# Nanobody substitutions against acyl carrier protein

The target is acyl carrier protein.

Target sequence: MEENIEARVKKVVAEQLSINEADIKNESAFIEDLGADSLDTVELVMALEDAFGIEIPDSEQEKLRTVQQAIDYIKEHQKA

Starting nanobody, numbered sequentially along the chain: QVQLQESGGGLVMTGGSLRLSCAVSGRTSSLAFIAWFRQAPGKEREFVSGMSVTYEFTYSADSVKDRFTISRDKTKNTVYLQMNSLKPEDTAVYYCAATLRGRGGLGYYYESYKYWGQGTQVTVSS

Co-folded model of the target and the binder:
Amino acid sequence: MEENIEARVKKVVAEQLSINEADIKNESAFIEDLGADSLDTVELVMALEDAFGIEIPDSEQEKLRTVQQAIDYIKEHQKA
Amino acid sequence: QVQLQESGGGLVMTGGSLRLSCAVSGRTSSLAFIAWFRQAPGKEREFVSGMSVTYEFTYSADSVKDRFTISRDKTKNTVYLQMNSLKPEDTAVYYCAATLRGRGGLGYYYESYKYWGQGTQVTVSS
């Protein structure tokens, strides 16, 4: 189950940005590499909260610019 | 707007199995997470297992993750909790709960849930 966080994050990102999951790399930047705009990133953060049952405060949202950063955040905060 | 009804509880011997059912009805399109909680006498409700509605990712408490499995039948709008290798410590009232989409959804925390079933008793004896 724990080993699935990377795959689960990529599935959420692919759905939210309407892109192919296979095109998403861990180092992909949401805006620069995956074509997200600022509204997409807000909606993406909300989707991640819903998918993983976590809270991502506004101050942390500003730091989540890449897929890997989202993965790292979720790994650290899912142990509630 | 959403109704939850549990069934399948009962008396079972240590090492046995039970499957709980939660029938979900009403306006289910706004739901983010559906979960099972339990409450033993003198204790607070604790998270057992849950799933995200849209992505169907499943989560379970460490104490049950090797023994309990949550699943869903979309055609019947029913969520199940398969409980194997039951122990006396699993004795509790089991509740099905659902929370809405949005930022208030800490899926593991019972105060985040708006909709609750009535509960079904599970008793595990020696």

All structures and binding outcomes here come from computation, not measurement.

## Step 1: T58->L

T58->L leaves predicted binding about the same. This CDR2 position hydrogen-bonds to target R8 through its backbone, a bond that leucine retains. The side chain seems to matter little, and the starting design remains the running best.

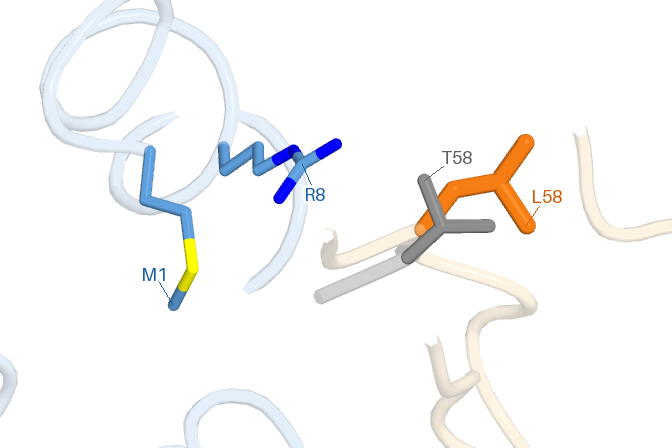
T58->L beside target M1 and R8, with the old side chain gray, the new one orange and target residues blue. Throughout, dashed lines are the polar contacts of just the one model drawn; the description keeps to bonds found in a majority of the models.

## Step 2: Y108->R

With Y108->R, the nanobody is predicted to bind worse. The CDR3 tyrosine hydrogen-bonds to target Q78 and rests against Q78 and A80. The variant has no reliable pose, but a flexible, charged arginine plausibly cannot replace the ring's flat surface. Y108 stays.

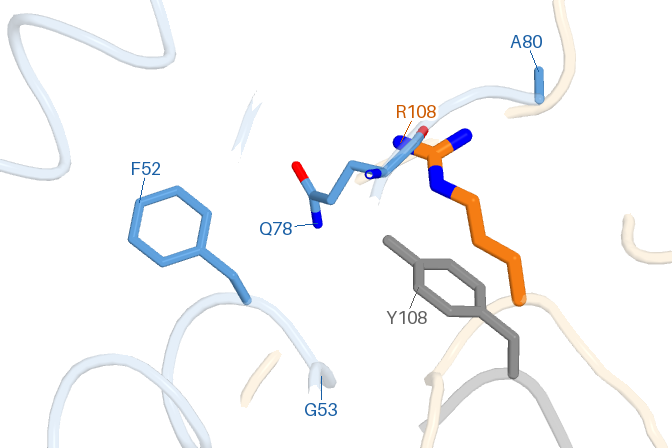
Y108->R with target F52, G53, Q78 and A80.

## Step 3: F57->T

F57->T is also predicted to bind worse. In CDR2, F57 lies against target R8, K11, V12, A51 and F52, where nonpolar groups and the carbon stems of the basic residues suit an aromatic ring. Threonine is probably too small and polar to cover this patch, though its placement is uncertain. F57 is retained.

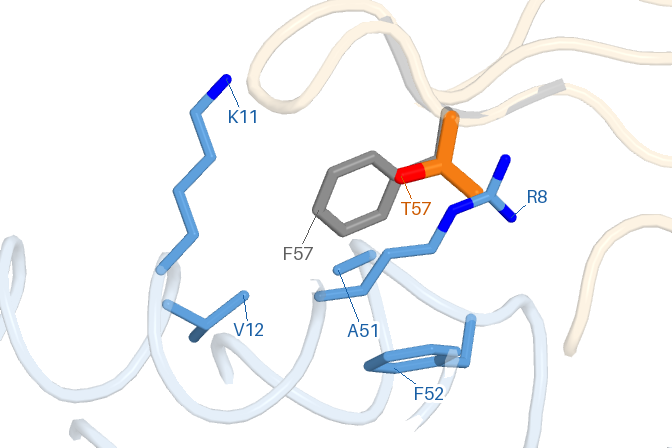
F57->T laid onto the earlier pose, among target R8, K11, V12, A51 and F52.

## Step 4: S52->T

Predicted binding worsens with S52->T. The CDR2 serine sits against target A51. Threonine keeps the hydroxyl but adds a methyl group that may crowd this contact, although the variant cannot be placed well enough to tell. Serine stays.

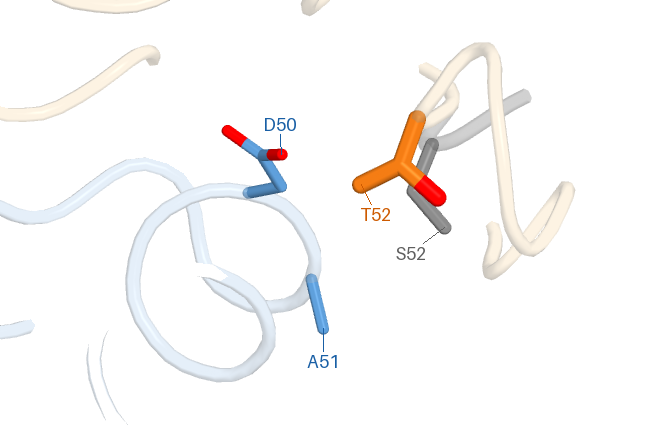
S52->T next to target D50 and A51.

## Step 5: F57->L

The F57->L variant is predicted to bind worse and is dropped. Leucine preserves the nonpolar character facing target V12, A51 and F52, yet yields no dependable pose. Hydrophobicity alone therefore seems insufficient without the reach and flat shape of phenylalanine.

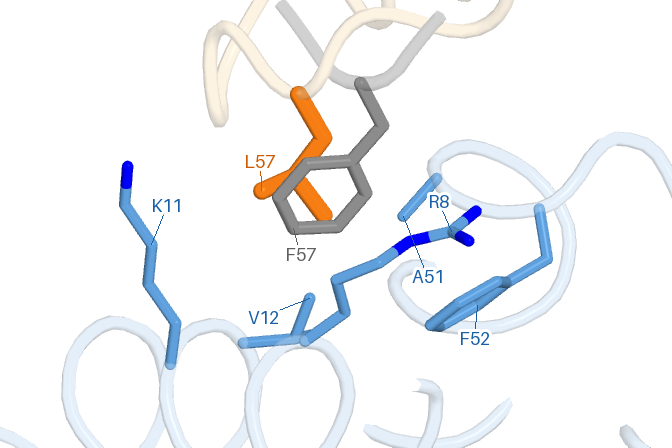
F57->L among target R8, K11, V12, A51 and F52.

## Step 6: T58->I

T58->I makes little difference to predicted binding and is not kept. The backbone bond to target R8 again survives, consistent with a tolerant side-chain position. Binder R101 newly touches target D50, without evident benefit.

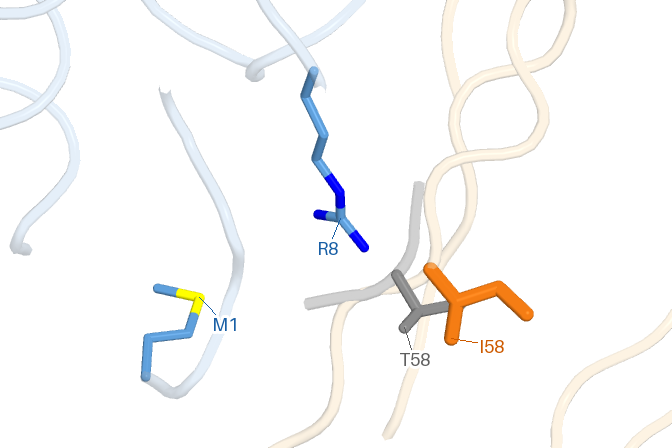
T58->I beside target M1 and R8.

## Step 7: F57->Y

F57->Y gives worse predicted binding. Tyrosine adds only a hydroxyl to the ring that contacts target V12, A51 and F52. Its own contacts are unresolved, but the patch may lack room or a hydrogen-bond partner for a polar tip. The running best is unchanged.

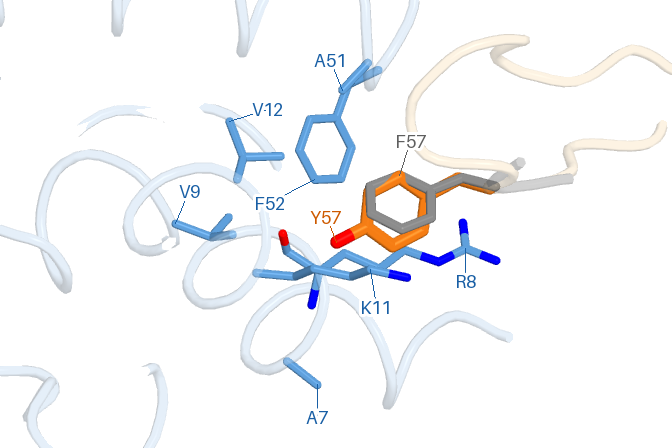
F57->Y laid onto the earlier pose, near target R8, K11, V12, A51 and F52.

## Step 8: F33->L/Y55->F

The pair F33->L/Y55->F is predicted to bind worse, and neither substitution is kept. F33 in CDR1 only grazes target D50, A51 and G53. Y55 in CDR2 rests on target V12, E15 and A51 and hydrogen-bonds to Q16. Losing the tyrosine hydroxyl is a plausible cost, but with two substitutions and no trustworthy pose, the cause stays open.

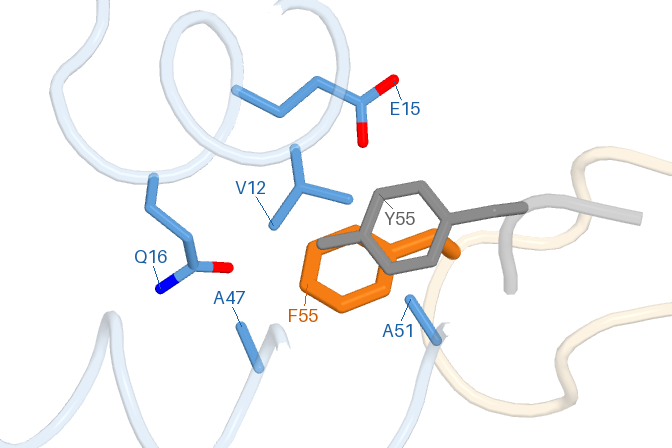
Y55->F with target V12, E15, Q16, A47 and A51.

## Step 9: Y59->K

Predicted binding holds about level with Y59->K. The CDR2 tyrosine hydrogen-bonds to the backbone of target A51 and contacts F52 and Q78, whereas lysine merely brushes target E3 and Q78. Binder S52 gains a hydrogen bond to the A51 backbone, which may offset the loss. The running best keeps Y59.

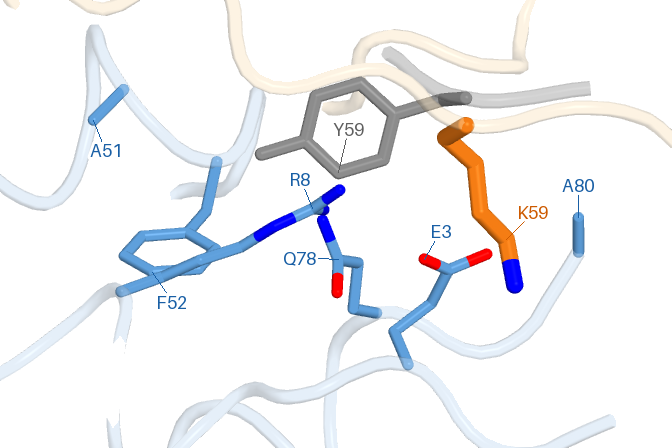
Y59->K with target E3, R8, A51, F52, Q78 and A80.

## Step 10: T28->I

T28->I is predicted to bind better and becomes the running best. Neither threonine nor the more hydrophobic isoleucine makes a lasting target contact from this CDR1 position, so the contacts do not explain the gain.

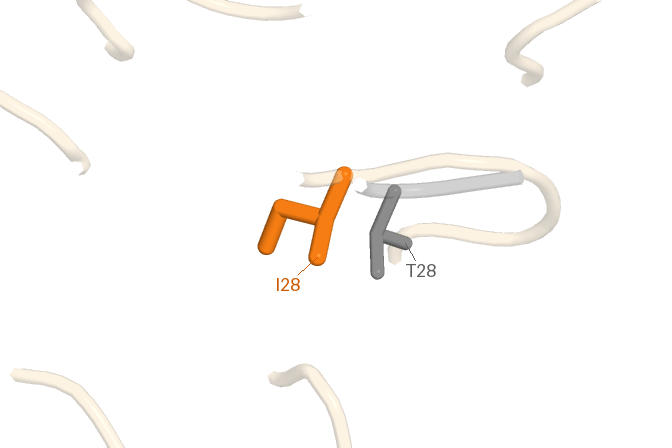
T28->I, with no target residue close enough to draw.

## Step 11: S52->H

Adding S52->H to the I28 design makes predicted binding far worse. A bulky ring replaces the small serine against target A51, and no reliable pose emerges. Together with the threonine result, this suggests a tight space. S52 remains.

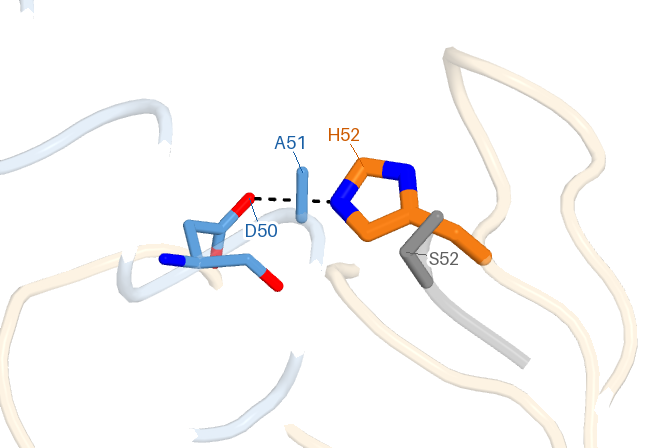
S52->H next to target D50 and A51.

## Step 12: F57->W/G105->A

F57->W/G105->A is predicted to bind far worse and is discarded. In the running best, F57 contacts target R8, K11, V12 and A51, while G105 in CDR3 forms a backbone-to-backbone hydrogen bond with target I54. Tryptophan may overfill the patch, and alanine may restrict a loop shape that glycine allows. The variant's pose is uncertain, and the two effects cannot be separated.

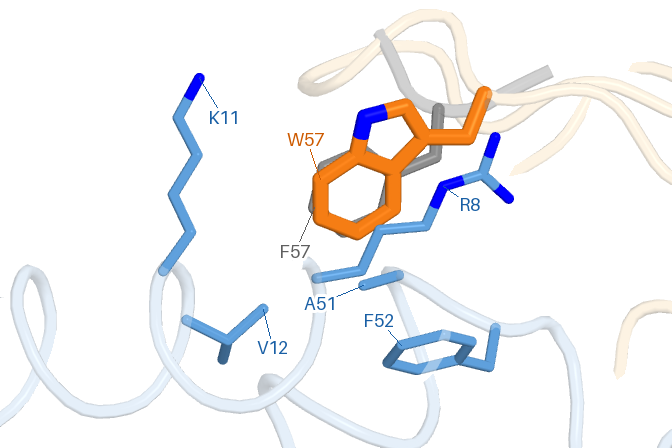
F57->W among target R8, K11, V12, A51 and F52.

## Step 13: F57->Q

With F57->Q, predicted binding is far worse. Glutamine offers a flexible, polar amide where the ring covers target V12, A51 and their neighbors. It cannot be placed with confidence, but the result fits a need for a nonpolar ring of the proper size. F57 stays.

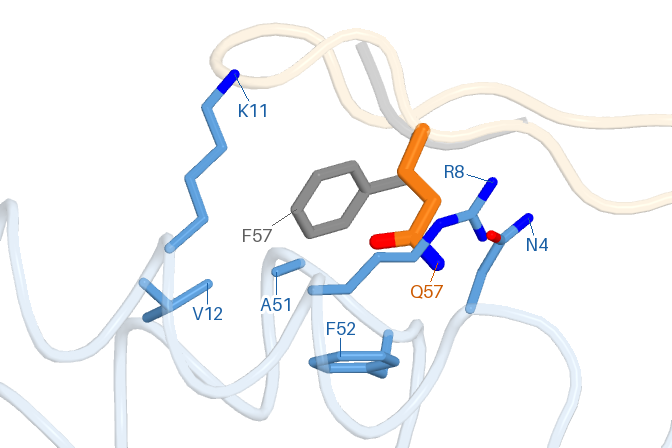
F57->Q laid onto the earlier pose, near target N4, R8, K11, V12, A51 and F52.

## Step 14: G107->L

G107->L is predicted to bind far better and joins I28 in the running best. This CDR3 position keeps its backbone-to-backbone hydrogen bond with target G53, and leucine now also lies against that residue. Because G53 has no side chain, it plausibly leaves room for a nonpolar group to cover its backbone.

Elsewhere, binder F33 gains packing with target D50 and A51, as does binder L106 with target I54, while binder Y59 loses its contact with target F52. The gain may therefore reflect a broader settling of the loops.

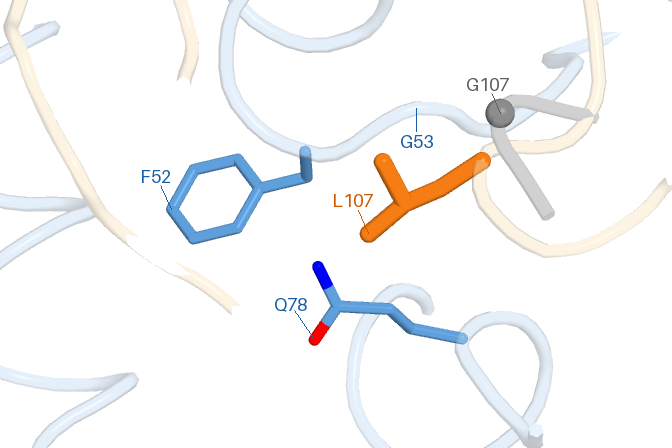
G107->L beside target F52, G53 and Q78.

## Step 15: Y55->V

Predicted binding becomes far worse with Y55->V. Valine cannot reproduce the tyrosine's hydrogen bond to target Q16 and is probably too short to span V12, E15 and A51, though its pose is unresolved. Y55 is retained.

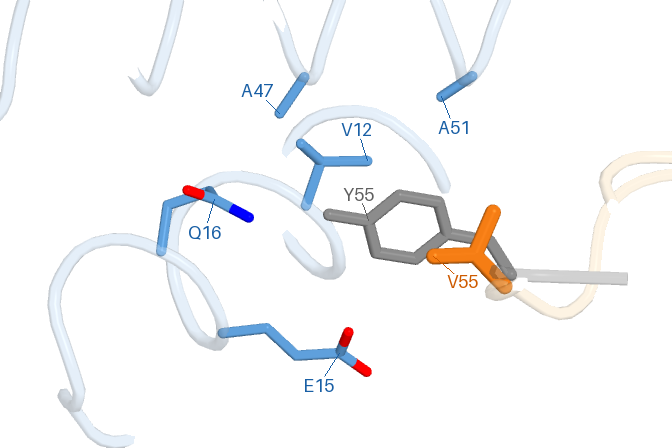
Y55->V laid onto the earlier pose, with target V12, E15, Q16, A47 and A51.

## Step 16: G105->L

The G105->L variant is predicted to bind worse. Leucine keeps the backbone bond to target I54 and adds contact with G53. Binder Y59 regains target F52, and binder R103 forms a salt bridge with target E49, but binder A32 loses contact with target D50. That loss, or strain from replacing glycine, may outweigh the additions. More contacts need not mean a better prediction, and G105 stays.

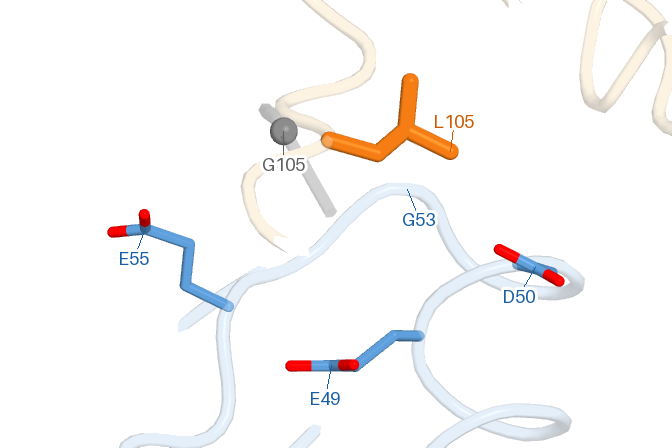
G105->L with target E49, D50, G53 and E55.

## Step 17: F33->I/R103->L

Together, F33->I/R103->L are predicted to bind better, and both are carried forward. F33 by now rests against target D50, A51, F52 and G53, while the smaller isoleucine only skims D50, A51 and G53. At CDR3 position 103, neither residue holds a steady target contact.

Binder Y59 recovers its packing with target F52, and binder R101 comes against target D50. A smaller residue at 33 may let these neighbors settle, but neither substitution is tested alone, so the credit belongs to the pair.

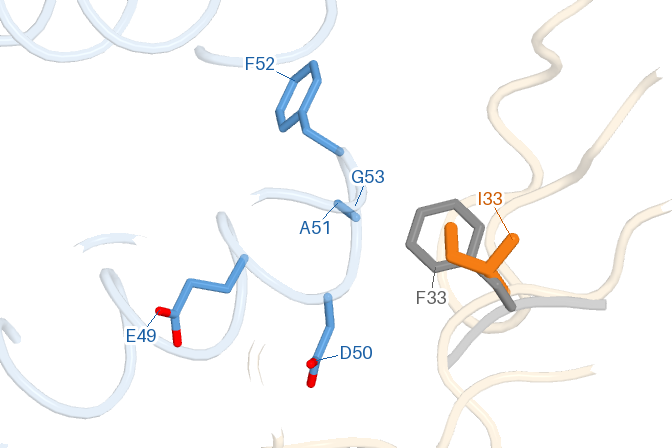
F33->I beside target E49, D50, A51, F52 and G53.

## The design with T28->I/F33->I/R103->L/G107->L

The overall best carries these four substitutions. It is predicted to bind far better than the start, with a confidently modelled interface.

Final sequence: QVQLQESGGGLVMTGGSLRLSCAVSGRISSLAIIAWFRQAPGKEREFVSGMSVTYEFTYSADSVKDRFTISRDKTKNTVYLQMNSLKPEDTAVYYCAATLRGLGGLLYYYESYKYWGQGTQVTVSS

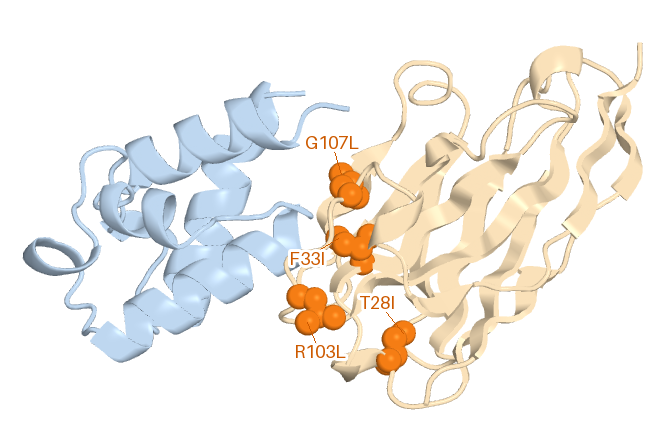
The final complex, with the target pale blue, the binder pale orange and the side chains that differ from the start as orange spheres.

## What this target wants from a binder

The predictions favor two CDR2 aromatics against the target's helices: F57 on the patch formed by R8, K11, V12, A51 and F52, and Y55 across V12, E15 and A51, with a hydrogen bond to Q16. Small binder residues sit alongside, S52 against target A51 and A32 against target D50. Binder position 58 works through its backbone and tolerates leucine or isoleucine, while Y59 can give way to lysine with little predicted change.

In CDR3, the favored arrangement combines backbone hydrogen bonds with nonpolar cover. L107, the clearest single gain, bonds to target G53 and covers G53 and Q78. Binder L106 meets target I54, and binder Y108 lies along target Q78, K79 and A80. Target D50 takes a salt bridge from binder R101 and a backbone hydrogen bond from G102. Binder I28 and the I33/L103 pair are also favored, despite little direct contact.

The predictions argue against replacing binder F57, enlarging S52, shrinking Y55 to valine, putting arginine at 108 or adding bulk at G105.